# Reading a nanobody's interface with a dihydroneopterin aldolase

The starting design is a nanobody (VHH) modelled against 7,8-dihydroneopterin aldolase/epimerase/oxygenase from an unclassified Nitratiruptor. It sits mainly along one helix, with CDR3 reaching a neighbouring strand.

Target sequence: MEYTIRLEQLYFDAIIGILPQERSNPQPLEIFLEVVYEKKEDFVDYALLETLILHHFQERRFQLLEEALEETLFLIKKRFPSVKKATMRIKKPTILSHCVPSVSLSLNFS

Starting nanobody: QVQLQESGGGLVQAGGSLRLSCAASGRTSHIIAMGWYRQAPGKERELVATIDVEDILKYADSVRGRFTIARDNAKNTVYLQMNSLNPEDTAVYYCNAKRLFNRRGETEDYWGQGTQVTVSS

Modelled complex:
């Protein structure tokens, strides 16, 4: 039986980006995560997913959104081997004056 | 509020082994790291071992190779296996949990009451 967990509008501040002000000043991020997993014995704990993402971003201080997406999705798969698919979108709500830029990645694990 | 309950301390002869246990209860969501610190009489509290939510391990140099930290996620419990103990390991061992408390990544530390480990010659 497959289940889908979604984290919608996960908000936190992190150091992320290549611009000088981004390297020294945390900025708000808005993250969407969707994880599809096959339940056997274990549940995928959405509170643990939230904690894992926050911690990883705080520790890694990513430069590129693409790097953050790739590393975090593989970390989630490593931590929860039952995950079959995962999609993450990262928004930077405050970096631009006239729009909210975002990057997303979807992975299908075999 | 996180409560930490330690167990497993005691008296052991040099060369012996002990296993410490620390169970977390209360608001255990958003704990990002747990571990052990120790304080010998007249000394500052020092790091012994930690494990974070990504399973990154950290050990003090003085215990590397002799002590092993492990976590049981189902029970919110961390263990410290202490092998090849020597009298210099005599101390009160404190469990620590580090918890995220805001979106800016700020953390709070929670401490257990401590458990005495005494290694005799």
């Amino acid at each position: 039986m497959e289940y889908t967990i979604r984290l919608e509008q996960l908000y936190f501040d992190a150091i992320i980006g290549i611009l000088p002000q981004e390297r020294s000043n945390p900025q708000p991020l808005e993250i969407f995560l969707e994880v599809v997993y096959e339940k056997k014995e274990d549940f995928v704990d959405y509170a643990l997913l939230e904690t894992l993402i926050l911690h990883h971003f705080q520790e890694r201080r990513f430069q590129l959104l693409e790097e953050a997406l790739e590393e975090t999705l593989f970390l989630i798969k490593k931590r929860f081997p039952s995950v079959k698919k995962a999609t993450m979108r990262i928004k930077k709500p405050t970096i631009l004056s006239h729009c909210v830029p975002s990057v997303s990645l979807s992975l299908n694990f075999s | 509020q996180v409560q930490l309950q330690e167990s497993g301390g005691g008296l052991v002869q040099a060369g012996g082994s002990l296993r410490l246990s620390c169970a977390a209860s209360g608001r255990t969501s958003h704990i990002i790291a747990m571990g052990w610190y120790r304080q010998a009489p007249g000394k500052e509290r020092e790091l012994v071992a930690t494990i974070d939510v990504e399973d990154i391990l950290k050990y003090a140099d003085s215990v590397r190779g002799r002590f092993t930290i492990a976590r049981d996620n189902a029970k919110n419990t961390v263990y410290l296996q202490m092998n090849s103990l020597n009298p210099e390991d005599t101390a009160v061992y404190y469990c620590n949990a580090k918890r995220l408390f805001n979106r800016r990544g700020e953390t709070e530390d929670y401490w257990g009451q401590g458990t005495q480990v005494t290694v005799s010659s």

Numbering is sequential along each chain, with no antibody scheme applied. All structures and binding outcomes here come from computation, and none from lab measurement.

In CDR1, the binder's H30 meets target E50 and T51, while I32 leans on target H55. In CDR2, D52 hydrogen-bonds to that histidine, V53 rests against target L52 and H55, and E54 reaches target H55, H56 and L75. In CDR3, L100 touches target L54, and R103 lies against target F12 while pairing backbones with target D13. Each trial is compared with the baseline, meaning the best design so far.

## The helix face and the loops around it

Trial 1 changes the binder by I32Y, and no net effect on binding is predicted. Tyrosine leans on target H55 as isoleucine does, while the binder's H30 loses its packing against target T51. This CDR1 position apparently has room for a ring but gets little from it. The baseline keeps I32.

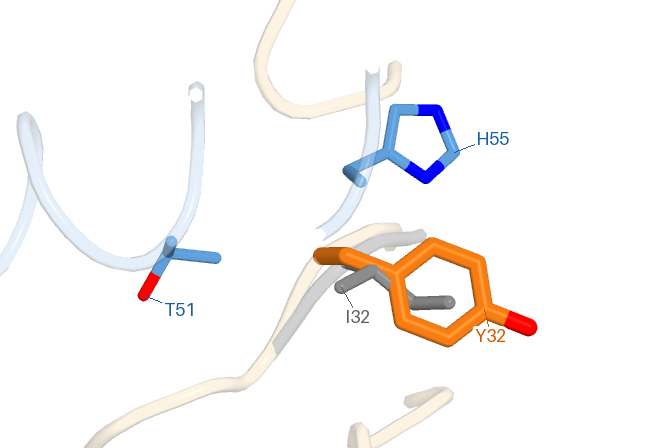
I32Y beside target T51 and H55, with the old side chain in gray, the new one in orange and target residues in blue. Only one of the repeated predictions is pictured each time, with dashes for its possible hydrogen bonds; the discussion ignores those that don't recur across predictions.

Trial 2 combines V53A, L100G and G105D, and by the model's reckoning this is a far weaker binder. No reliable bound arrangement emerges. The first two changes trim side chains that cover target L52, H55 and L54, and the third puts a charge where glycine grazes target Q58. Lost nonpolar contact is a plausible cause, but no single change can be blamed, and all are dropped.

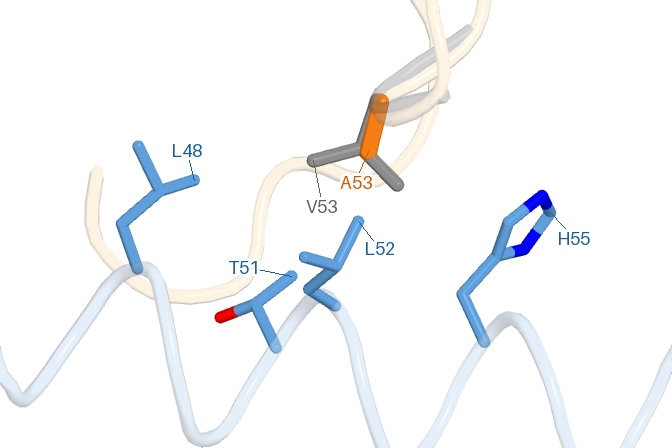
V53A laid onto the earlier design's pose, with target L48, T51, L52 and H55.

Trial 3 places R104N in CDR3, which seems unfavorable to predicted binding. Both residues only brush target D13 and Q58, so direct contacts don't explain the loss. Arginine may offer a longer-range attraction to the acidic D13. It stays.

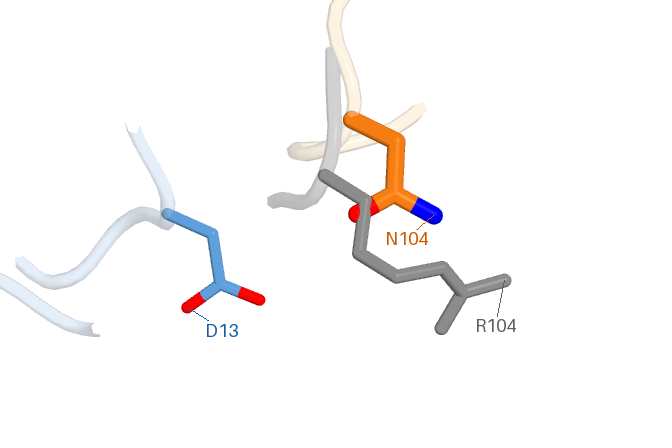
R104N near target D13.

In trial 4, the V53N variant is predicted to bind the target far worse than the baseline. Valine nestles against target L52 and H55, whereas with asparagine the model cannot settle on a placement for the binder. A polar amide probably pays too much for shedding water beside a leucine. V53 is kept.

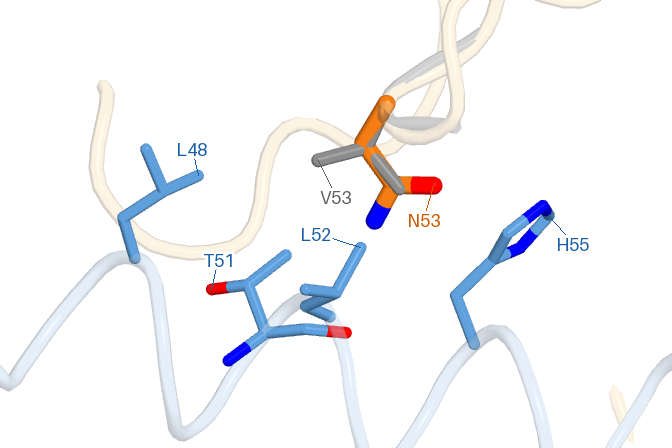
V53N overlaid on the earlier design's pose, among target L48, T51, L52 and H55.

Here's what E54R does in trial 5: it raises predicted affinity. Arginine preserves glutamate's contacts with target H55, H56 and L75, including the hydrogen bond to H56, and adds target L52 and E59. The binder's D52 also settles against H55, though its H30 eases off target T51. The longer side chain likely covers more of the helix, and a positive tip should suit the neighbourhood of E59. E54R enters the baseline.

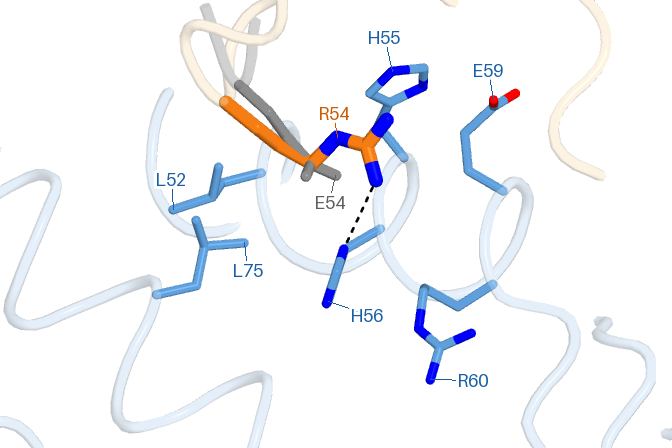
E54R with target L52, H55, H56, E59, R60 and L75.

Applied to this new baseline in trial 6, R103Q disfavors binding in the model. Glutamine still touches target F12, but the backbone pairing with target D13 gives way to a hydrogen bond with the backbone of target Y11. Losing that pairing, or the positive charge near D13, could account for the drop. R103 remains.

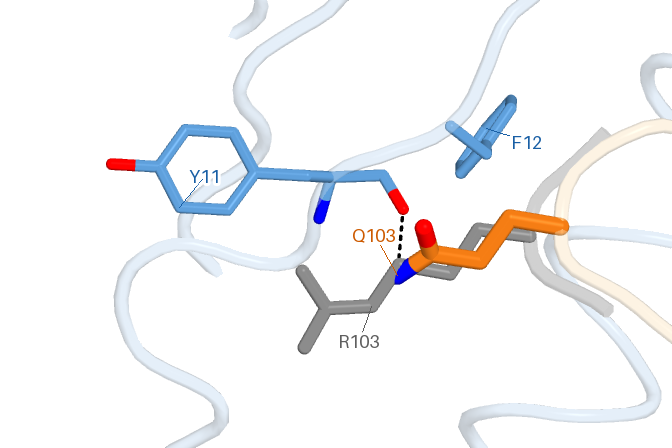
R103Q next to target Y11 and F12.

## CDR2 around target H55

Trial 7 introduces R54Q, and the predicted result is a large impairment. Arginine spans target L52, H55, H56, E59 and L75, while the glutamine variant has no dependable docking position. Shorter reach can't be the whole story, since the similarly sized glutamate docks in the starting design. The contacts leave that difference unexplained, and R54 stays.

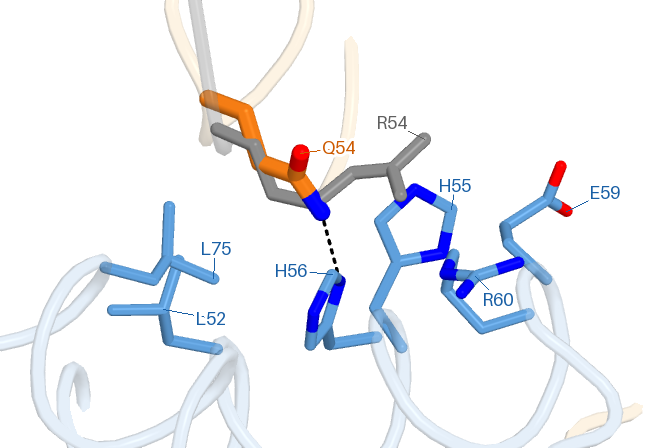
R54Q amid target L52, H55, H56, E59, R60 and L75.

Trial 8 tries R54D, which the model also reckons a far weaker binder. No trustworthy complex comes out. Aspartate may be too short to reach target H56 and L75, and it brings negative charge toward target E59. Charge alone is an incomplete explanation, because glutamate is tolerated here. The change is discarded.

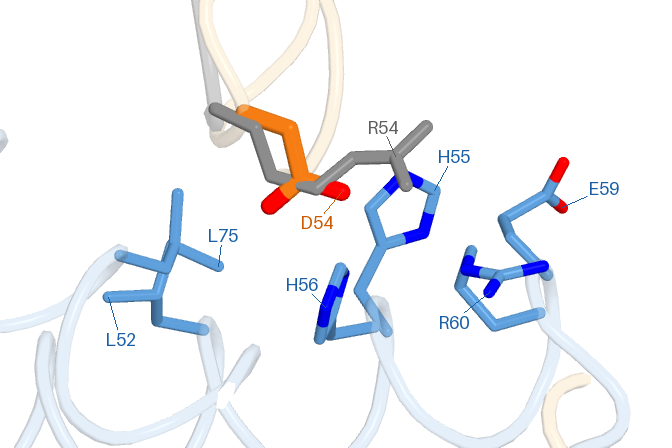
R54D facing target L52, H55, H56, E59, R60 and L75.

In trial 9, D52G appears strongly unfavorable to modelled binding. The binder's aspartate both hydrogen-bonds to target H55 and presses against it, and without it the binder's placement becomes uncertain. Glycine removes the hydrogen-bonding side chain and may also loosen CDR2. D52 is retained.

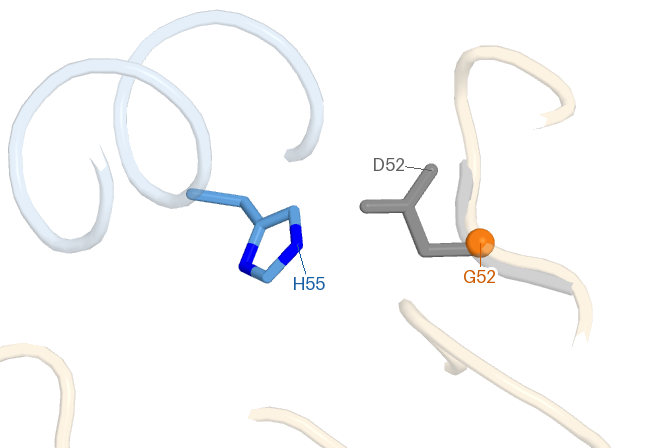
D52G superimposed on the earlier design's pose, beside target H55.

Trial 10 makes V53M, and this variant is expected to bind about as well as the baseline. Methionine keeps target L52 and H55 and adds T51, but valine's backbone hydrogen bond to target R79 disappears. The binder's D52 and R54 also lose packing against target H55 and L52, respectively. The gains and losses seem to cancel. Alongside V53N, this suggests that nonpolar character matters more than exact shape. Valine stays.

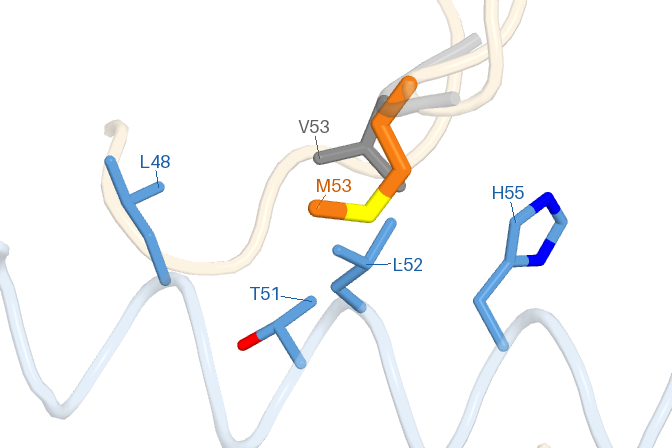
V53M against target L48, T51, L52 and H55.

Trial 11 makes D52N, and it lowers predicted affinity sharply. Asparagine is nearly the same shape as the aspartate that holds target H55, yet the model finds no convincing way to dock the variant. Taken with D52G, this points to the carboxylate itself, perhaps as a stronger hydrogen-bond acceptor for the histidine. The baseline is unchanged.

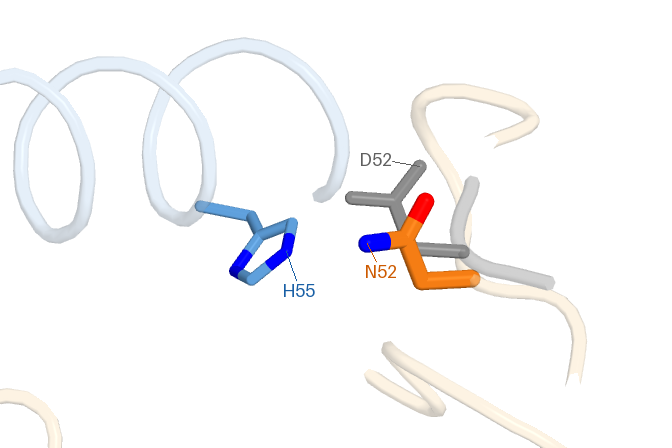
D52N beside target H55.

Applied to the binder in trial 12, D55K heavily disfavors computed binding. The aspartate makes only glancing contact with target R79, but the lysine variant has no reliable fit. Repulsion is a reasonable guess, since the binder's framework R71 already puts positive charge close to R79, and lysine would add more. D55 is kept.

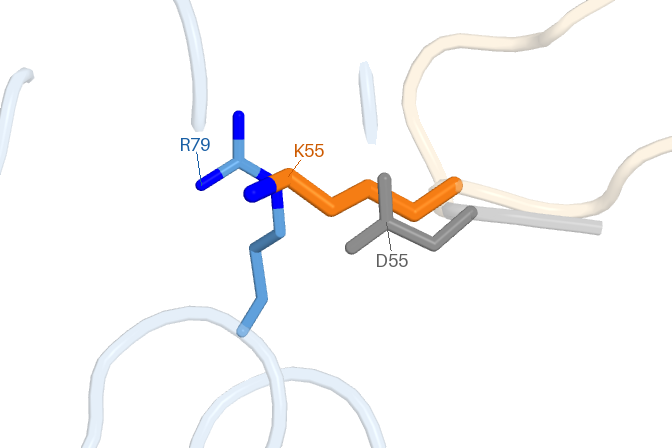
D55K near target R79.

## CDR1, CDR3 and the patch between helix and strand

Trial 13 changes the binder by H30G, I32S and L100I together, and enhanced binding is predicted. H30 by now only skims target E50 and T51, whereas glycine makes a backbone hydrogen bond to T51. Serine keeps contact with target H55, and isoleucine touches both target L54 and H55.

Elsewhere, the binder's V53 reaches target L48, R104 gains a backbone hydrogen bond to target Q58, and R103 shifts its packing from target F12 to D13. Smaller CDR1 side chains may let the binder sit more snugly, though the credit can't be divided. All three changes are carried forward.

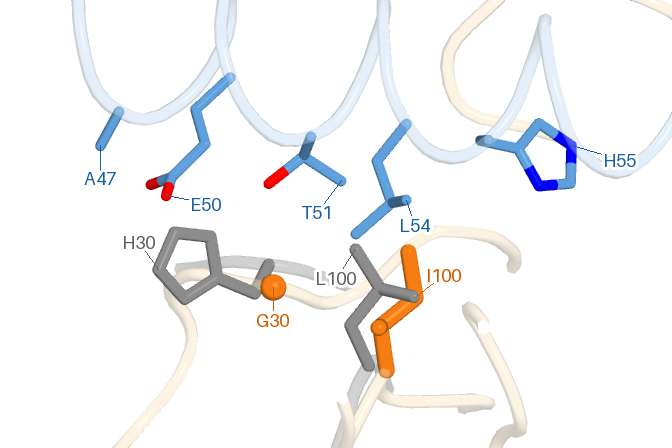
L100I and H30G with target A47, E50, T51, L54 and H55.

Trial 14 adds G105V, which the model rates a stronger binder than that baseline. Glycine scarcely reaches target L54 and Q58, while valine fits against both and against target F12. The binder's R103 returns to F12, and its V53 picks up target T51.

In exchange, I100 leaves target H55, R103 loses a salt bridge to target D13, and R104 loses its hydrogen bond to target Q58. Covering the nonpolar patch between helix and strand apparently outweighs these losses. V105 joins the baseline.

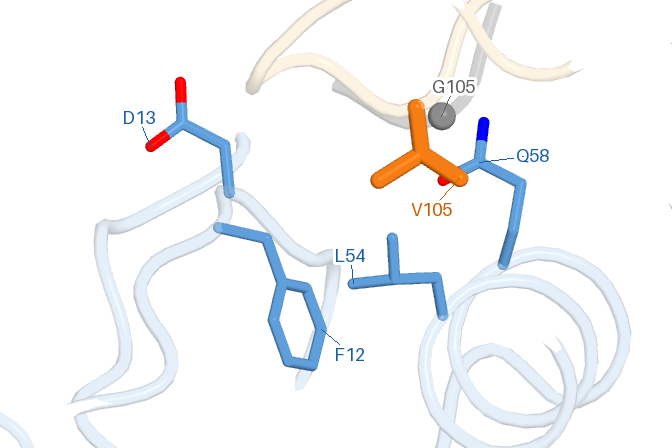
G105V with target F12, D13, L54 and Q58.

In trial 15, R103K seems inconsequential for predicted binding. Lysine keeps the backbone pairing with target D13 but gives up target F12. Meanwhile the binder's I100 regains target H55, and its V53 loses target T51. Compared with glutamine, lysine preserves both the charge and the pairing, so either may matter more than touching F12. Arginine stays.

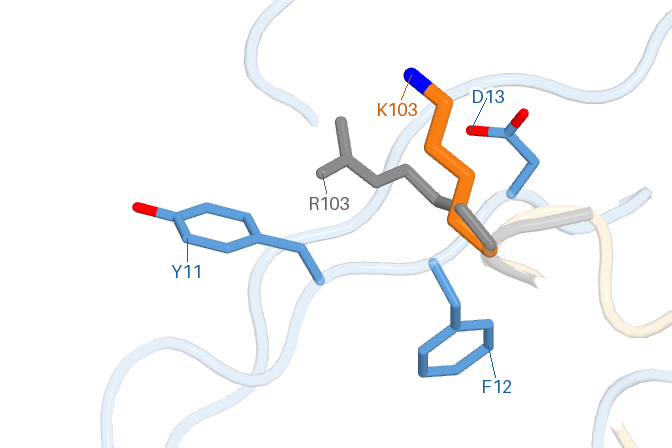
R103K alongside target Y11, F12 and D13.

Trial 16 combines I31H, S32Q and R54Q, and the variant is predicted to bind far worse. In the baseline, I31 lightly brushes target T51, S32 touches target H55, and R54 stretches across the helix. The variant gives no credible complex. R54Q alone is similarly damaging in trial 7 and may be enough here, so little can be said about the CDR1 changes. None is kept.

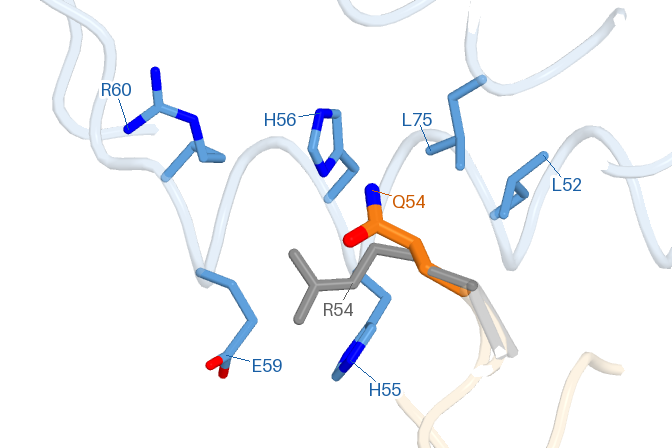
R54Q placed on the earlier design's pose, with target L52, H55, H56, E59, R60 and L75.

Trial 17 brings in S32I, L57I and V105L, which together lower expected affinity. Position 32 still touches target H55, and position 57 has no consistent target contact with either residue. Leucine at 105 keeps target F12, L54 and Q58 and even adds a backbone hydrogen bond to Q58. These contacts don't explain the decline. Extra bulk at 32 or 105 could contribute, but neither change is isolated. The baseline stands.

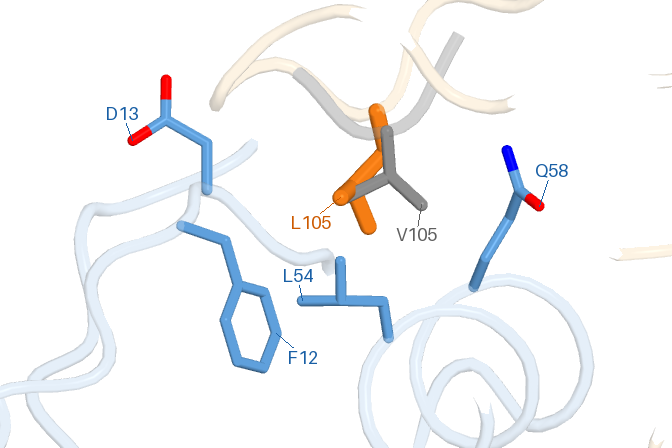
V105L by target F12, D13, L54 and Q58.

## The whole interface

The best design is the one from trial 14, carrying H30G, I32S, E54R, L100I and G105V. It is predicted to bind far better than the start, and its interface is modelled with confidence.

Final nanobody: QVQLQESGGGLVQAGGSLRLSCAASGRTSGISAMGWYRQAPGKERELVATIDVRDILKYADSVRGRFTIARDNAKNTVYLQMNSLNPEDTAVYYCNAKRIFNRRVETEDYWGQGTQVTVSS

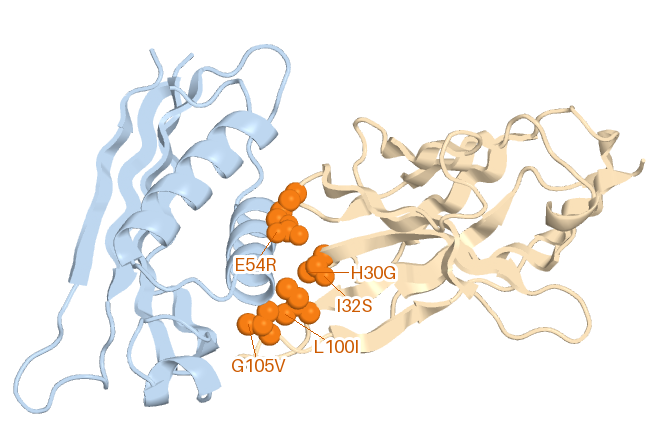
The final complex, with the target in pale blue, the binder in pale orange and side chains that differ from the start as orange spheres.

The predictions favor a binder whose CDR2 grips the helix around target H55. That means aspartate at binder position 52 to hydrogen-bond to the histidine, valine or methionine at 53 against target L52, and arginine at 54 reaching target H56, E59 and L75. They also favor aspartate at binder position 55, which forms a salt bridge with target R79 in the final model.

In CDR3, the model prefers valine over glycine at 105 to cover target F12, L54 and Q58, arginine or lysine at 103 beside target D13, and arginine over asparagine at 104. Glycine at 30, serine at 32 and isoleucine at 100 are supported only as a set.

The predictions argue most strongly against glycine or asparagine at binder position 52, a polar amide at 53, glutamine or aspartate at 54, and lysine at 55, close to the target's positively charged R79.